# Reading a Nanobody Interface on a Two-Helix Surface

The target is a DUF7768 domain-containing protein from Eubacteriales; "DUF" marks a domain of unknown function. The binder is a nanobody of 112 residues. All structures and outcomes here are computed: a structure prediction model judges each change in binding, and no laboratory test does.

Target sequence: MKRPWAYVCATNDTNSKTLRGYCRTIFQCGYVPVCPRLQDGQFIVLENPDERHAFNEILRDKLLRCTVLVVCGKHSDATTNAEVGLAKKYSKVLTTLDGVLQAAEKGEILTD

Starting nanobody sequence: EVQLVESGGGLVQAGGSLRLSCVASGIISSLKYMAWYRQPPGNERDWVATILGEKISYADSVKGRFTVSRDNAKNTLYLQMNSLEPEDTATYYCWDLRNAIWGQGTLVTVSS

The predicted pose of the binder on its target:
Amino acid sequence: MKRPWAYVCATNDTNSKTLRGYCRTIFQCGYVPVCPRLQDGQFIVLENPDERHAFNEILRDKLLRCTVLVVCGKHSDATTNAEVGLAKKYSKVLTTLDGVLQAAEKGEILTD
Amino acid sequence: EVQLVESGGGLVQAGGSLRLSCVASGIISSLKYMAWYRQPPGNERDWVATILGEKISYADSVKGRFTVSRDNAKNTLYLQMNSLEPEDTATYYCWDLRNAIWGQGTLVTVSS
Repeated sequence: MKRPWAYVCATNDTNSKTLRGYCRTIFQCGYVPVCPRLQDGQFIVLENPDERHAFNEILRDKLLRCTVLVVCGKHSDATTNAEVGLAKKYSKVLTTLDGVLQAAEKGEILTD
Repeated sequence: EVQLVESGGGLVQAGGSLRLSCVASGIISSLKYMAWYRQPPGNERDWVATILGEKISYADSVKGRFTVSRDNAKNTLYLQMNSLEPEDTATYYCWDLRNAIWGQGTLVTVSS
């Protein structure tokens, strides 16, 4: 059975250690965690405007390829608000870490 | 703020038993989504057990010897370790799946 792709939505000040933790939890709940900041950010030079633009396009494309968006952490910022807005626009399943954990407890995967 | 503090580690002879504790603070009355990991000296962190509500899963290497329990009144997760072997020597960590945080660890040394 294929794991659905779940976008990891977290504030900009969330460090890599915490992002890896969110990915770990989401993976254990039966999803493919998608976190461009953790994955693609490793090789992109954000100080270069052309590379920053490409990164933003990659992030948007990967978000739109996911069926689920998971809001992680207690806080929001402009980035999380924009990503949630995008998920709503394209009818993605919106949830939180609590939501994916509650579903996993019941043996369920959140899909449309 | 959520914090996890492990304790109960120490030196024990092979065949012995030890009970580890993980005290959670700042977590609203729930040890529902937790895990135990261990890191042998000079090695990567290994999975030991995962708690998803009432569902508990164990690594094959510890099944039948290790048991997870919890005391919600004390906000404490326990790992009962029986029939200890030198291969069980490691720093043991608890992990909160919901908050994506690690404890500081407690060292267990099993001597022959």

Residues are numbered straight along each chain, not by an antibody scheme.

The site is formed by two helical stretches of the target. One runs from Lys17 to Gln28 and offers small Gly21, aromatic Tyr22, basic Arg24 and polar Thr25. The other runs from Leu97 to Glu105 and sets greasy Leu101 and Ala104 among acidic Asp98 and Glu105. In the starting model, the binder's Lys32 and Arg98 form salt bridges with Glu105 and Asp98, Tyr33 covers Leu101, and Trp95 and Ala100 lie against Gly21.

## The acidic edge and the CDR2 loop

What happens when Lys32Arg + Gly53Phe + Leu97Trp are made together? Lys32 pairs with the target's Glu105, Gly53 only grazes that same residue, and Leu97 rests on Leu101 while its backbone hydrogen-bonds to Thr25.

The mutant is predicted to bind far more weakly, and the parent sequence stays as it is. The model no longer settles on a trustworthy pose, so no new contacts can be read. Arginine keeps the positive charge, so the added bulk at 53 and 97 is a likelier problem, though the three changes cannot be separated.

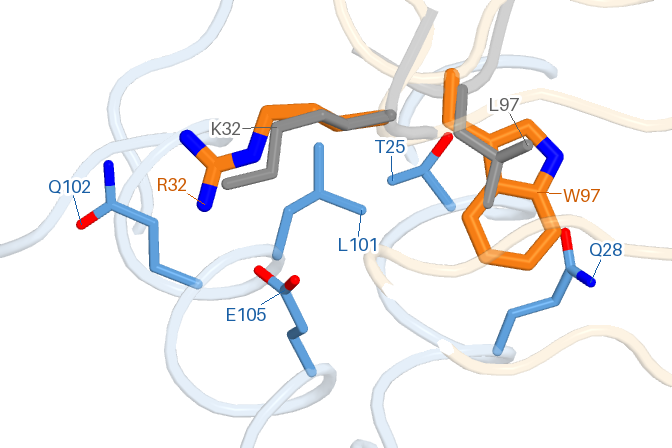
Close-up of Leu97Trp and Lys32Arg laid onto the parent's pose, with old side chains gray, new ones orange and target residues Thr25, Gln28, Leu101, Gln102 and Glu105 blue. Dashes in these pictures mark polar contacts in a single prediction; the text goes by what most predictions agree on, which may be fewer bonds.

Can a longer, charged side chain at the edge of CDR2 find a partner? Ser57Lys replaces a small residue that has no steady contact with the target.

Binding is predicted to be about as tight as before, so the parent is kept. Lys57 also touches nothing steadily. Nearby, the binder's Lys55 gains a hydrogen bond to the backbone of Glu105, but this brings no visible benefit.

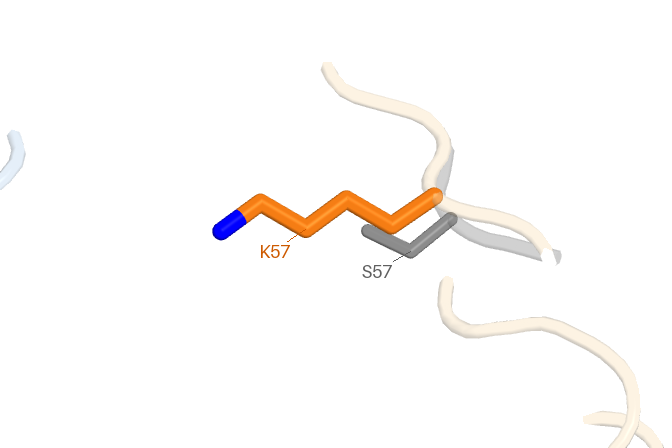
Close-up of Ser57Lys, with no target residue near enough to be drawn.

What if CDR1 and CDR2 are reshaped together by Leu31Val + Leu52Ile + Gly53Asn? Leu31 has no steady contact, Leu52 lightly brushes Leu101, Ala104 and Glu105, and Gly53 just reaches Glu105.

This mutant is predicted to bind more tightly, and all three changes pass into the parent sequence. Ile52 now packs against Leu101, and Asn53 both packs on and hydrogen-bonds to Glu105. In the framework, Glu44 forms a salt bridge with the target's Arg20, while Arg45 packs on Lys17 despite their like charges. There are losses too: Tyr37 to Arg24, the Leu97 backbone to Thr25, and Ala100 to Gly21. Better greasy contact at 52 may help, but the trio shares the credit.

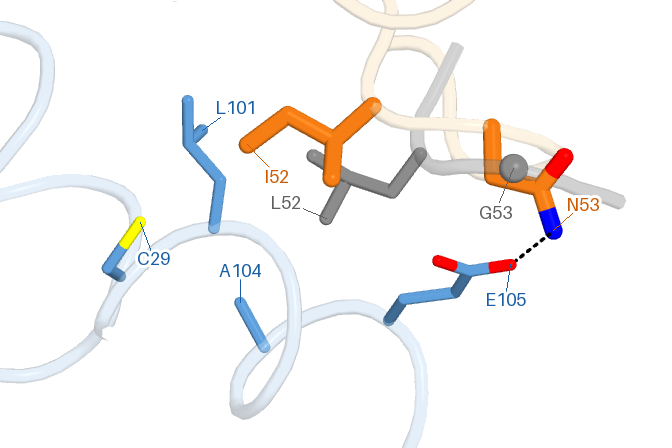
Close-up of Leu52Ile and Gly53Asn beside target residues Cys29, Leu101, Ala104 and Glu105.

## The centre: Leu97, Arg98 and Tyr33

Would an aromatic ring do more than leucine in the middle of CDR3? Leu97Tyr is tested alone, at a residue packed against Thr25 and Leu101.

The mutant is predicted to bind far more weakly, with no dependable pose, and is dropped. Tyrosine is larger than leucine and carries a polar hydroxyl, so it probably suits this snug, partly greasy spot poorly.

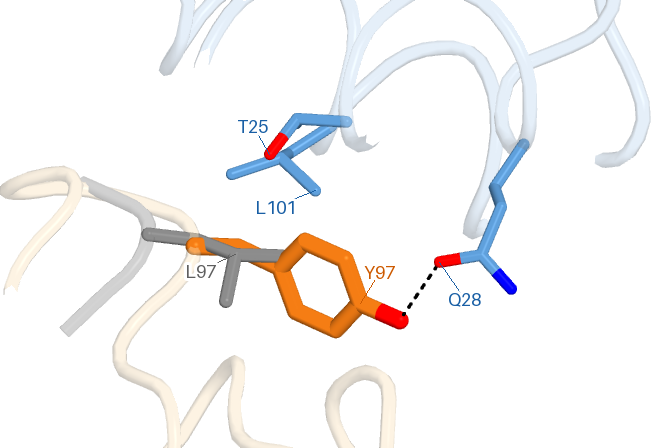
Close-up of Leu97Tyr beside target residues Thr25, Gln28 and Leu101.

How much depends on the character of three central side chains? Tyr33Ser + Leu97Asp + Arg98Ile changes them all. Tyr33 packs on Leu101 and hydrogen-bonds to Glu105, Leu97 covers Thr25 and Leu101, and Arg98 forms a salt bridge with Asp98.

Predicted binding falls far below the parent's, which is retained, and the pose is lost. A likely reason is that charge and grease trade places: Asp97 puts a charge beside Leu101, while Ile98 cannot pair with Asp98. How the damage divides among the three is unknown.

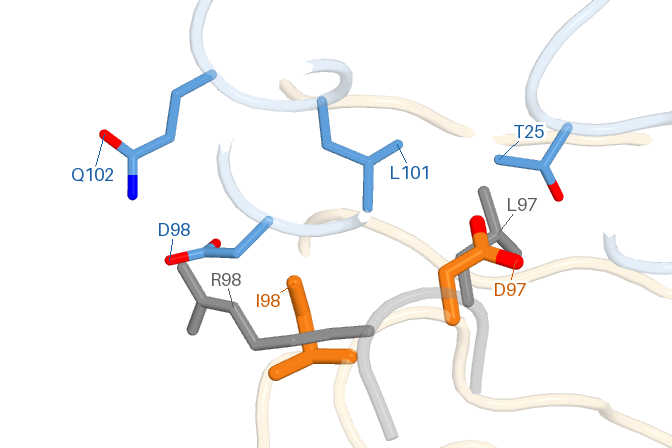
Close-up of Leu97Asp and Arg98Ile laid onto the parent's pose, with target residues Thr25, Asp98, Leu101 and Gln102.

Can a positive charge move one place along CDR1? In Lys32Gly + Tyr33Lys + Thr50Asp, the lysine facing Glu105 disappears and a new one replaces its tyrosine neighbour. Thr50, which packs on and hydrogen-bonds to Gln28, becomes acidic.

The mutant is expected to bind far more weakly, and the parent stands. No reliable arrangement emerges. Lys33 could in principle attract Glu105, but it cannot replace the aromatic surface over Leu101, which may be part of the cost.

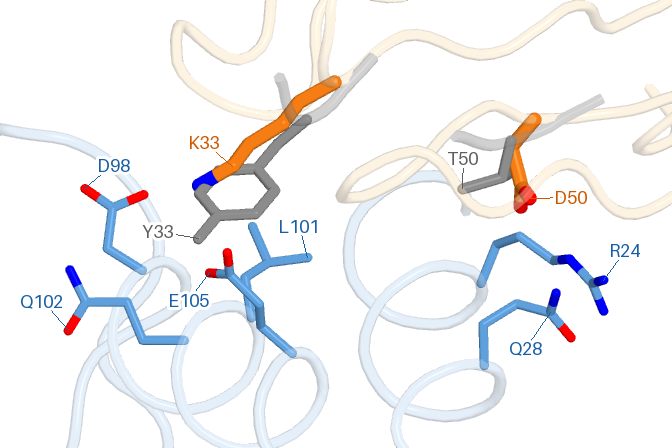
Close-up of Tyr33Lys and Thr50Asp beside target residues Arg24, Gln28, Asp98, Leu101, Gln102 and Glu105.

What if the shapes stay similar but polar groups are removed? Tyr33Phe + Thr50Ile + Trp95Phe does this at three contact points. Tyr33 and Thr50 hydrogen-bond to Glu105 and Gln28, and Trp95 packs on Gly21 and Tyr22.

The model predicts far weaker binding and gives no firm pose, so the parent is unchanged. Phe33 and Ile50 have side chains that cannot form the old hydrogen bonds, a plausible loss, although the smaller ring at 95 may matter as well.

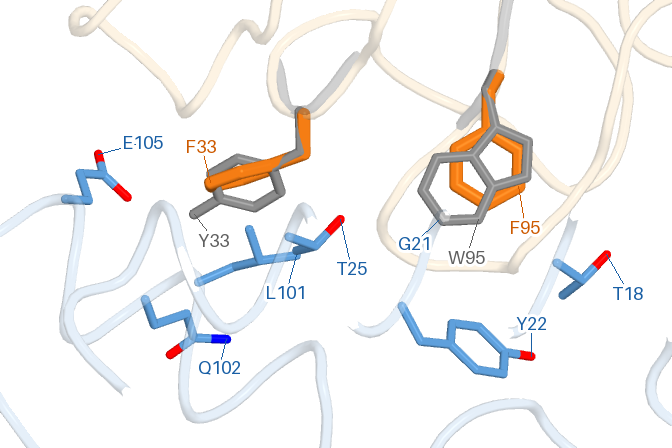
Close-up of Trp95Phe and Tyr33Phe laid onto the parent's pose, with target residues Thr18, Gly21, Tyr22, Thr25, Leu101, Gln102 and Glu105.

## CDR2 revisited

Does it matter which greasy side chain sits at position 52? Ile52Leu keeps the same atoms in a different branching pattern, where isoleucine packs on Leu101.

It appears to matter greatly: the mutant is predicted to bind far more weakly, without a clear pose, and Ile52 stays. Side-chain shape is the probable reason, since size and polarity barely change. The starting sequence did hold a pose with Leu52, so the penalty may depend on Val31 and Asn53 being present.

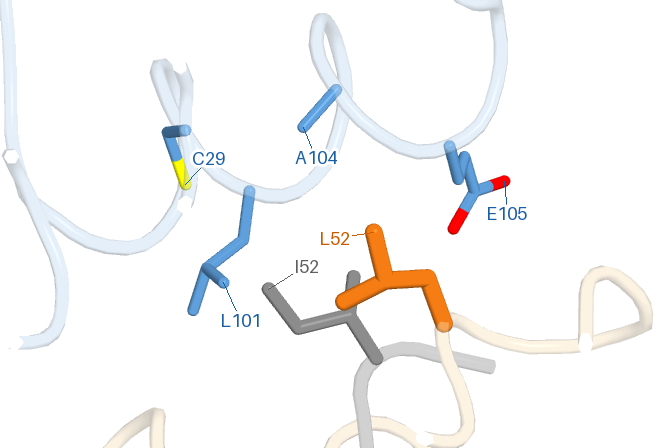
Close-up of Ile52Leu beside target residues Cys29, Leu101, Ala104 and Glu105.

Does Ser57Lys behave the same in the new parent sequence? Here Ser57 lightly touches Gln28.

This time the mutant is predicted to bind more weakly, and serine is kept. Lys57 makes no steady contact, and the distant salt bridge between the binder's Glu44 and the target's Arg20 disappears. Losing that charge pair may contribute. The same change can evidently score differently in a different background.

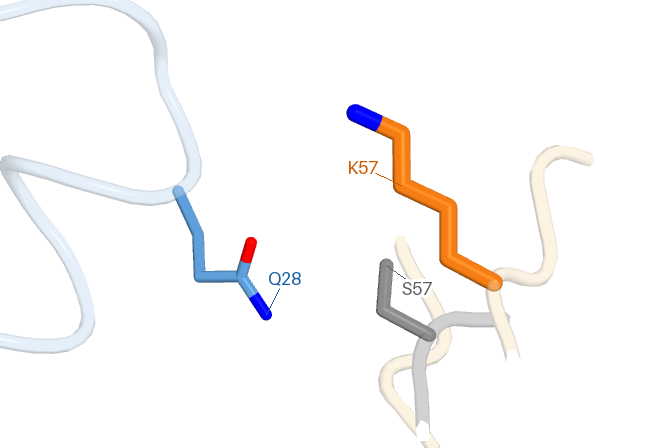
Close-up of Ser57Lys beside target residue Gln28.

## The end of CDR3 and the outer loops

Is there room for a long side chain near the end of CDR3? Ala100Met extends a small residue that packs on Tyr22.

The mutant is predicted to bind more weakly, so alanine remains. Yet Met100 reaches both Gly21 and Tyr22, Ile52 gains Ala104 and Glu105, and the Leu97 backbone bonds to Thr25. Against this, Glu44 loses Arg20, and Arg45 moves away from Lys17. The contacts do not settle the matter; the cost of holding a flexible methionine still is one possibility.

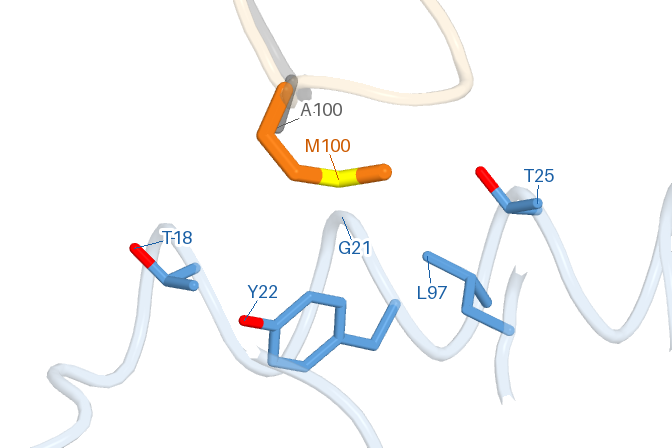
Close-up of Ala100Met, with the old binder laid onto the new pose and target residues Thr18, Gly21, Tyr22, Thr25 and Leu97.

Can CDR1 accept a proline at its key aromatic position? Tyr33Pro is a single change at the residue that packs on Leu101 and hydrogen-bonds to Glu105.

Predicted binding is far weaker, the pose is no longer convincing, and Tyr33 stays. Proline has neither an aromatic ring nor a hydroxyl, so it probably cannot supply either contact.

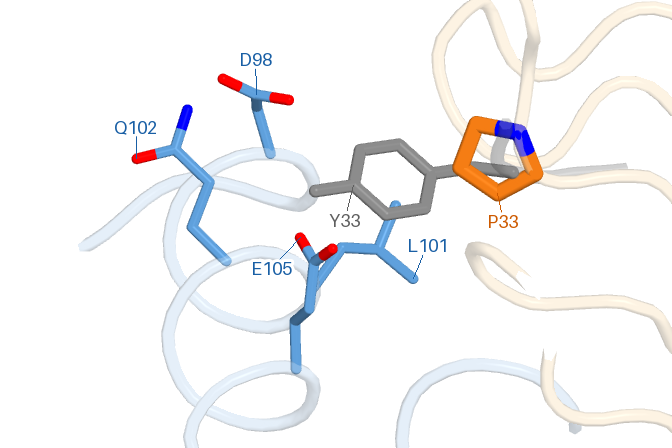
Close-up of Tyr33Pro beside target residues Asp98, Leu101, Gln102 and Glu105.

What does a greasy side chain do at position 57? Ser57Leu replaces the serine that skims Gln28.

The outcome is level: the mutant is predicted to bind about as tightly as the parent, which is not replaced. Leu57 packs on Gln28, and Ile52 gains contact with Glu105. Greasy contact with a polar glutamine may simply be worth little.

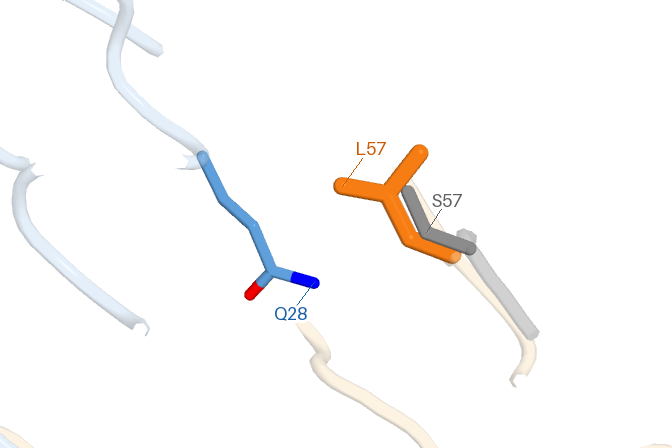
Close-up of Ser57Leu beside target residue Gln28.

Can an acidic CDR1 residue help alongside changes in the other loops? Ile27Asp + Ser57Asn + Leu97Phe is the set. Ile27 packs on the target's Lys74, Ser57 grazes Gln28, and Leu97 packs on Thr25 and Leu101.

The combination is predicted to bind far more weakly, has no credible pose, and is set aside. Asp27 could attract Lys74, but any such gain does not rescue the group. Phe97 again puts a bulky ring in leucine's place, a likely though unproven source of trouble.

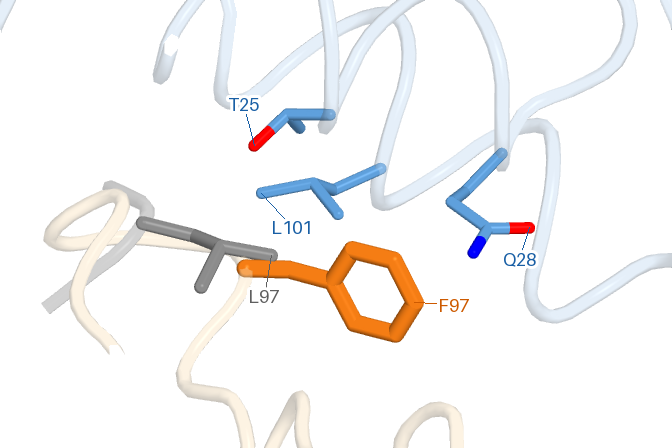
Close-up of Leu97Phe beside target residues Thr25, Gln28 and Leu101.

## Positions 100 and 53

What if the side chain at 100 is greasy but branched and compact? Ala100Ile starts from the same alanine resting on Tyr22.

This mutant is predicted to bind more tightly, and Ile100 joins the parent sequence. It packs on both Gly21 and Tyr22. Tyr37 regains its hydrogen bond to Arg24, and Ile52 reaches Ala104 and Glu105. The framework contacts of Glu44 and Arg45 vanish, as they do with methionine, so their loss alone does not decide the result. Isoleucine probably fills the space with less flexibility than methionine.

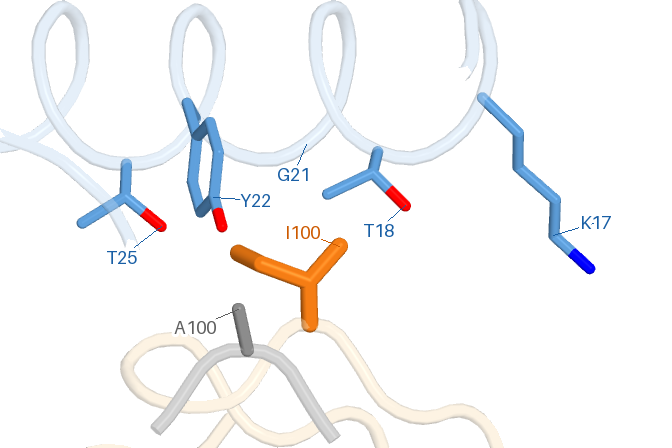
Close-up of Ala100Ile beside target residues Lys17, Thr18, Gly21, Tyr22 and Thr25.

Is Asn53 still useful in this new setting? Asn53Gly removes a side chain that packs on Glu105 and restores the residue found at the start.

The mutant is predicted to bind more tightly, so glycine returns to the parent sequence. Gly53 barely meets Glu105, and the contact list alone would not suggest a gain. Glycine's flexibility may let the loop settle more easily.

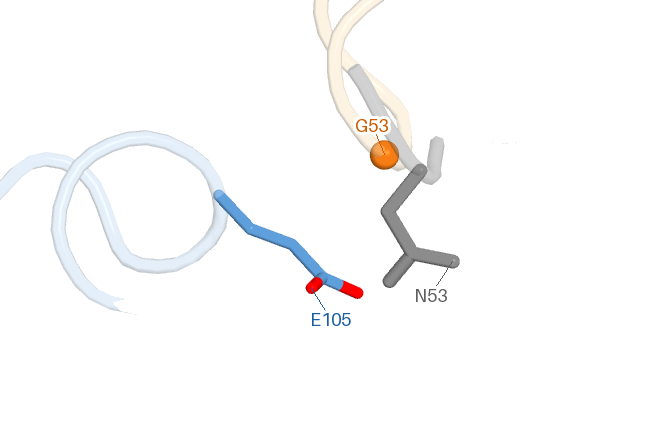
Close-up of Asn53Gly beside target residue Glu105.

## Trp95 and Arg98 against the two helices

Could lysine and two tyrosines take over at major contact points? In Ile52Lys + Trp95Tyr + Arg98Tyr, Ile52 packs on Ala104 and Glu105, Trp95 on Gly21 and Arg24, and Arg98 on Asp98 and Leu101, with a salt bridge to Asp98.

The mutant is predicted to bind far more weakly, no sound pose appears, and the parent is retained. Tyr98 lacks the positive charge that pairs with Asp98, one probable loss among three changes that cannot be told apart.

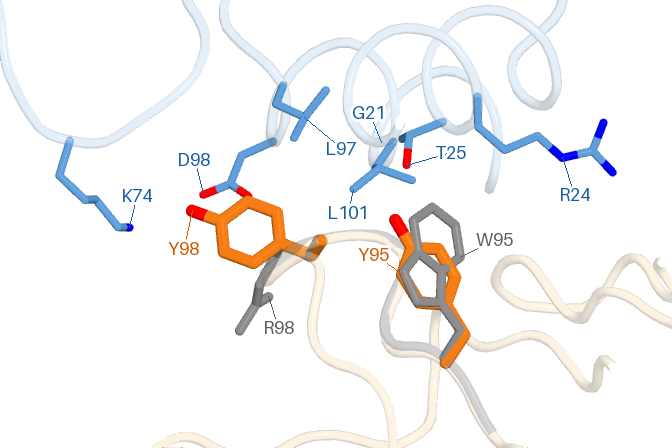
Close-up of Arg98Tyr and Trp95Tyr laid onto the parent's pose, with target residues Gly21, Arg24, Thr25, Lys74, Leu97, Asp98 and Leu101.

What does Arg98 contribute by itself? Arg98Val exchanges the charged side chain for a short greasy one.

Binding is predicted to be far weaker, and arginine stays. Val98 only skims Leu97, Asp98 and Leu101, while Tyr33 loses its packing on Glu105 and Leu97 its packing on Leu101. The missing salt bridge is the likeliest cause, because valine carries no charge to offer Asp98.

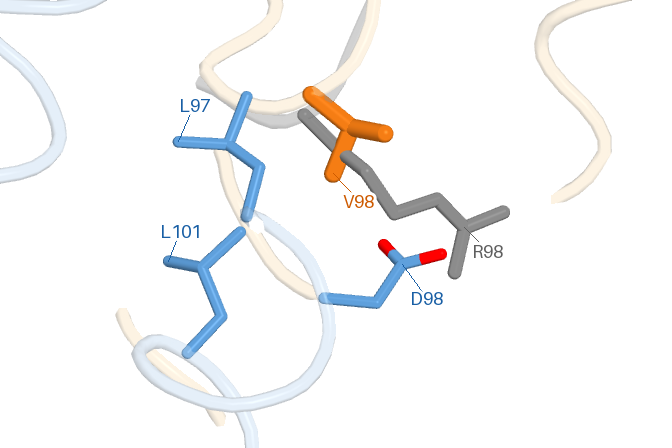
Close-up of Arg98Val beside target residues Leu97, Asp98 and Leu101.

## What this target wants from a binder

The best design is the parent sequence that includes Ile100 and the restored Gly53. It differs from the start by Leu31Val, Leu52Ile and Ala100Ile, and is predicted to bind far more tightly.

Final nanobody sequence: EVQLVESGGGLVQAGGSLRLSCVASGIISSVKYMAWYRQPPGNERDWVATIIGEKISYADSVKGRFTVSRDNAKNTLYLQMNSLEPEDTATYYCWDLRNIIWGQGTLVTVSS

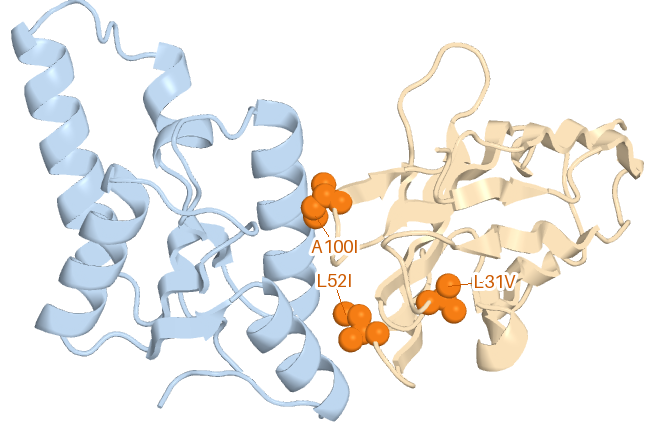
The whole final complex, with the target pale blue, the binder pale orange and the side chains that differ from the start shown as orange spheres.

The predictions favor a binder that matches charge at the rim and fits compact greasy groups between the helices. Arg98 should stay positive to face Asp98: valine fails there alone, and isoleucine and tyrosine fail in company. Tyr33 should keep both ring and hydroxyl over Leu101 and Glu105. Proline fails alone, while serine, lysine and phenylalanine fail only within groups, so those verdicts are less certain.

Leu97 is best left as leucine. Tyrosine fails by itself, and tryptophan, phenylalanine and aspartate appear only in failing combinations. Position 52 favors isoleucine, though its advantage over leucine is isolated only alongside Val31 and Asn53. Position 100 favors compact, branched isoleucine over alanine, and alanine over methionine.

Gly53 is favored over asparagine once Ile100 is present, a reminder that an added contact need not be a gain. Position 57 has little to offer: leucine changes nothing much, and lysine is neutral or harmful depending on the background. Lys32, Thr50 and Trp95 make sensible contacts with Glu105, Gln28 and the Gly21 region, but they are changed only in groups, so keeping them is prudent rather than proven. Above all, avoid bulky rings at 97, lost charge at 98, and several changes at once among the central contacts.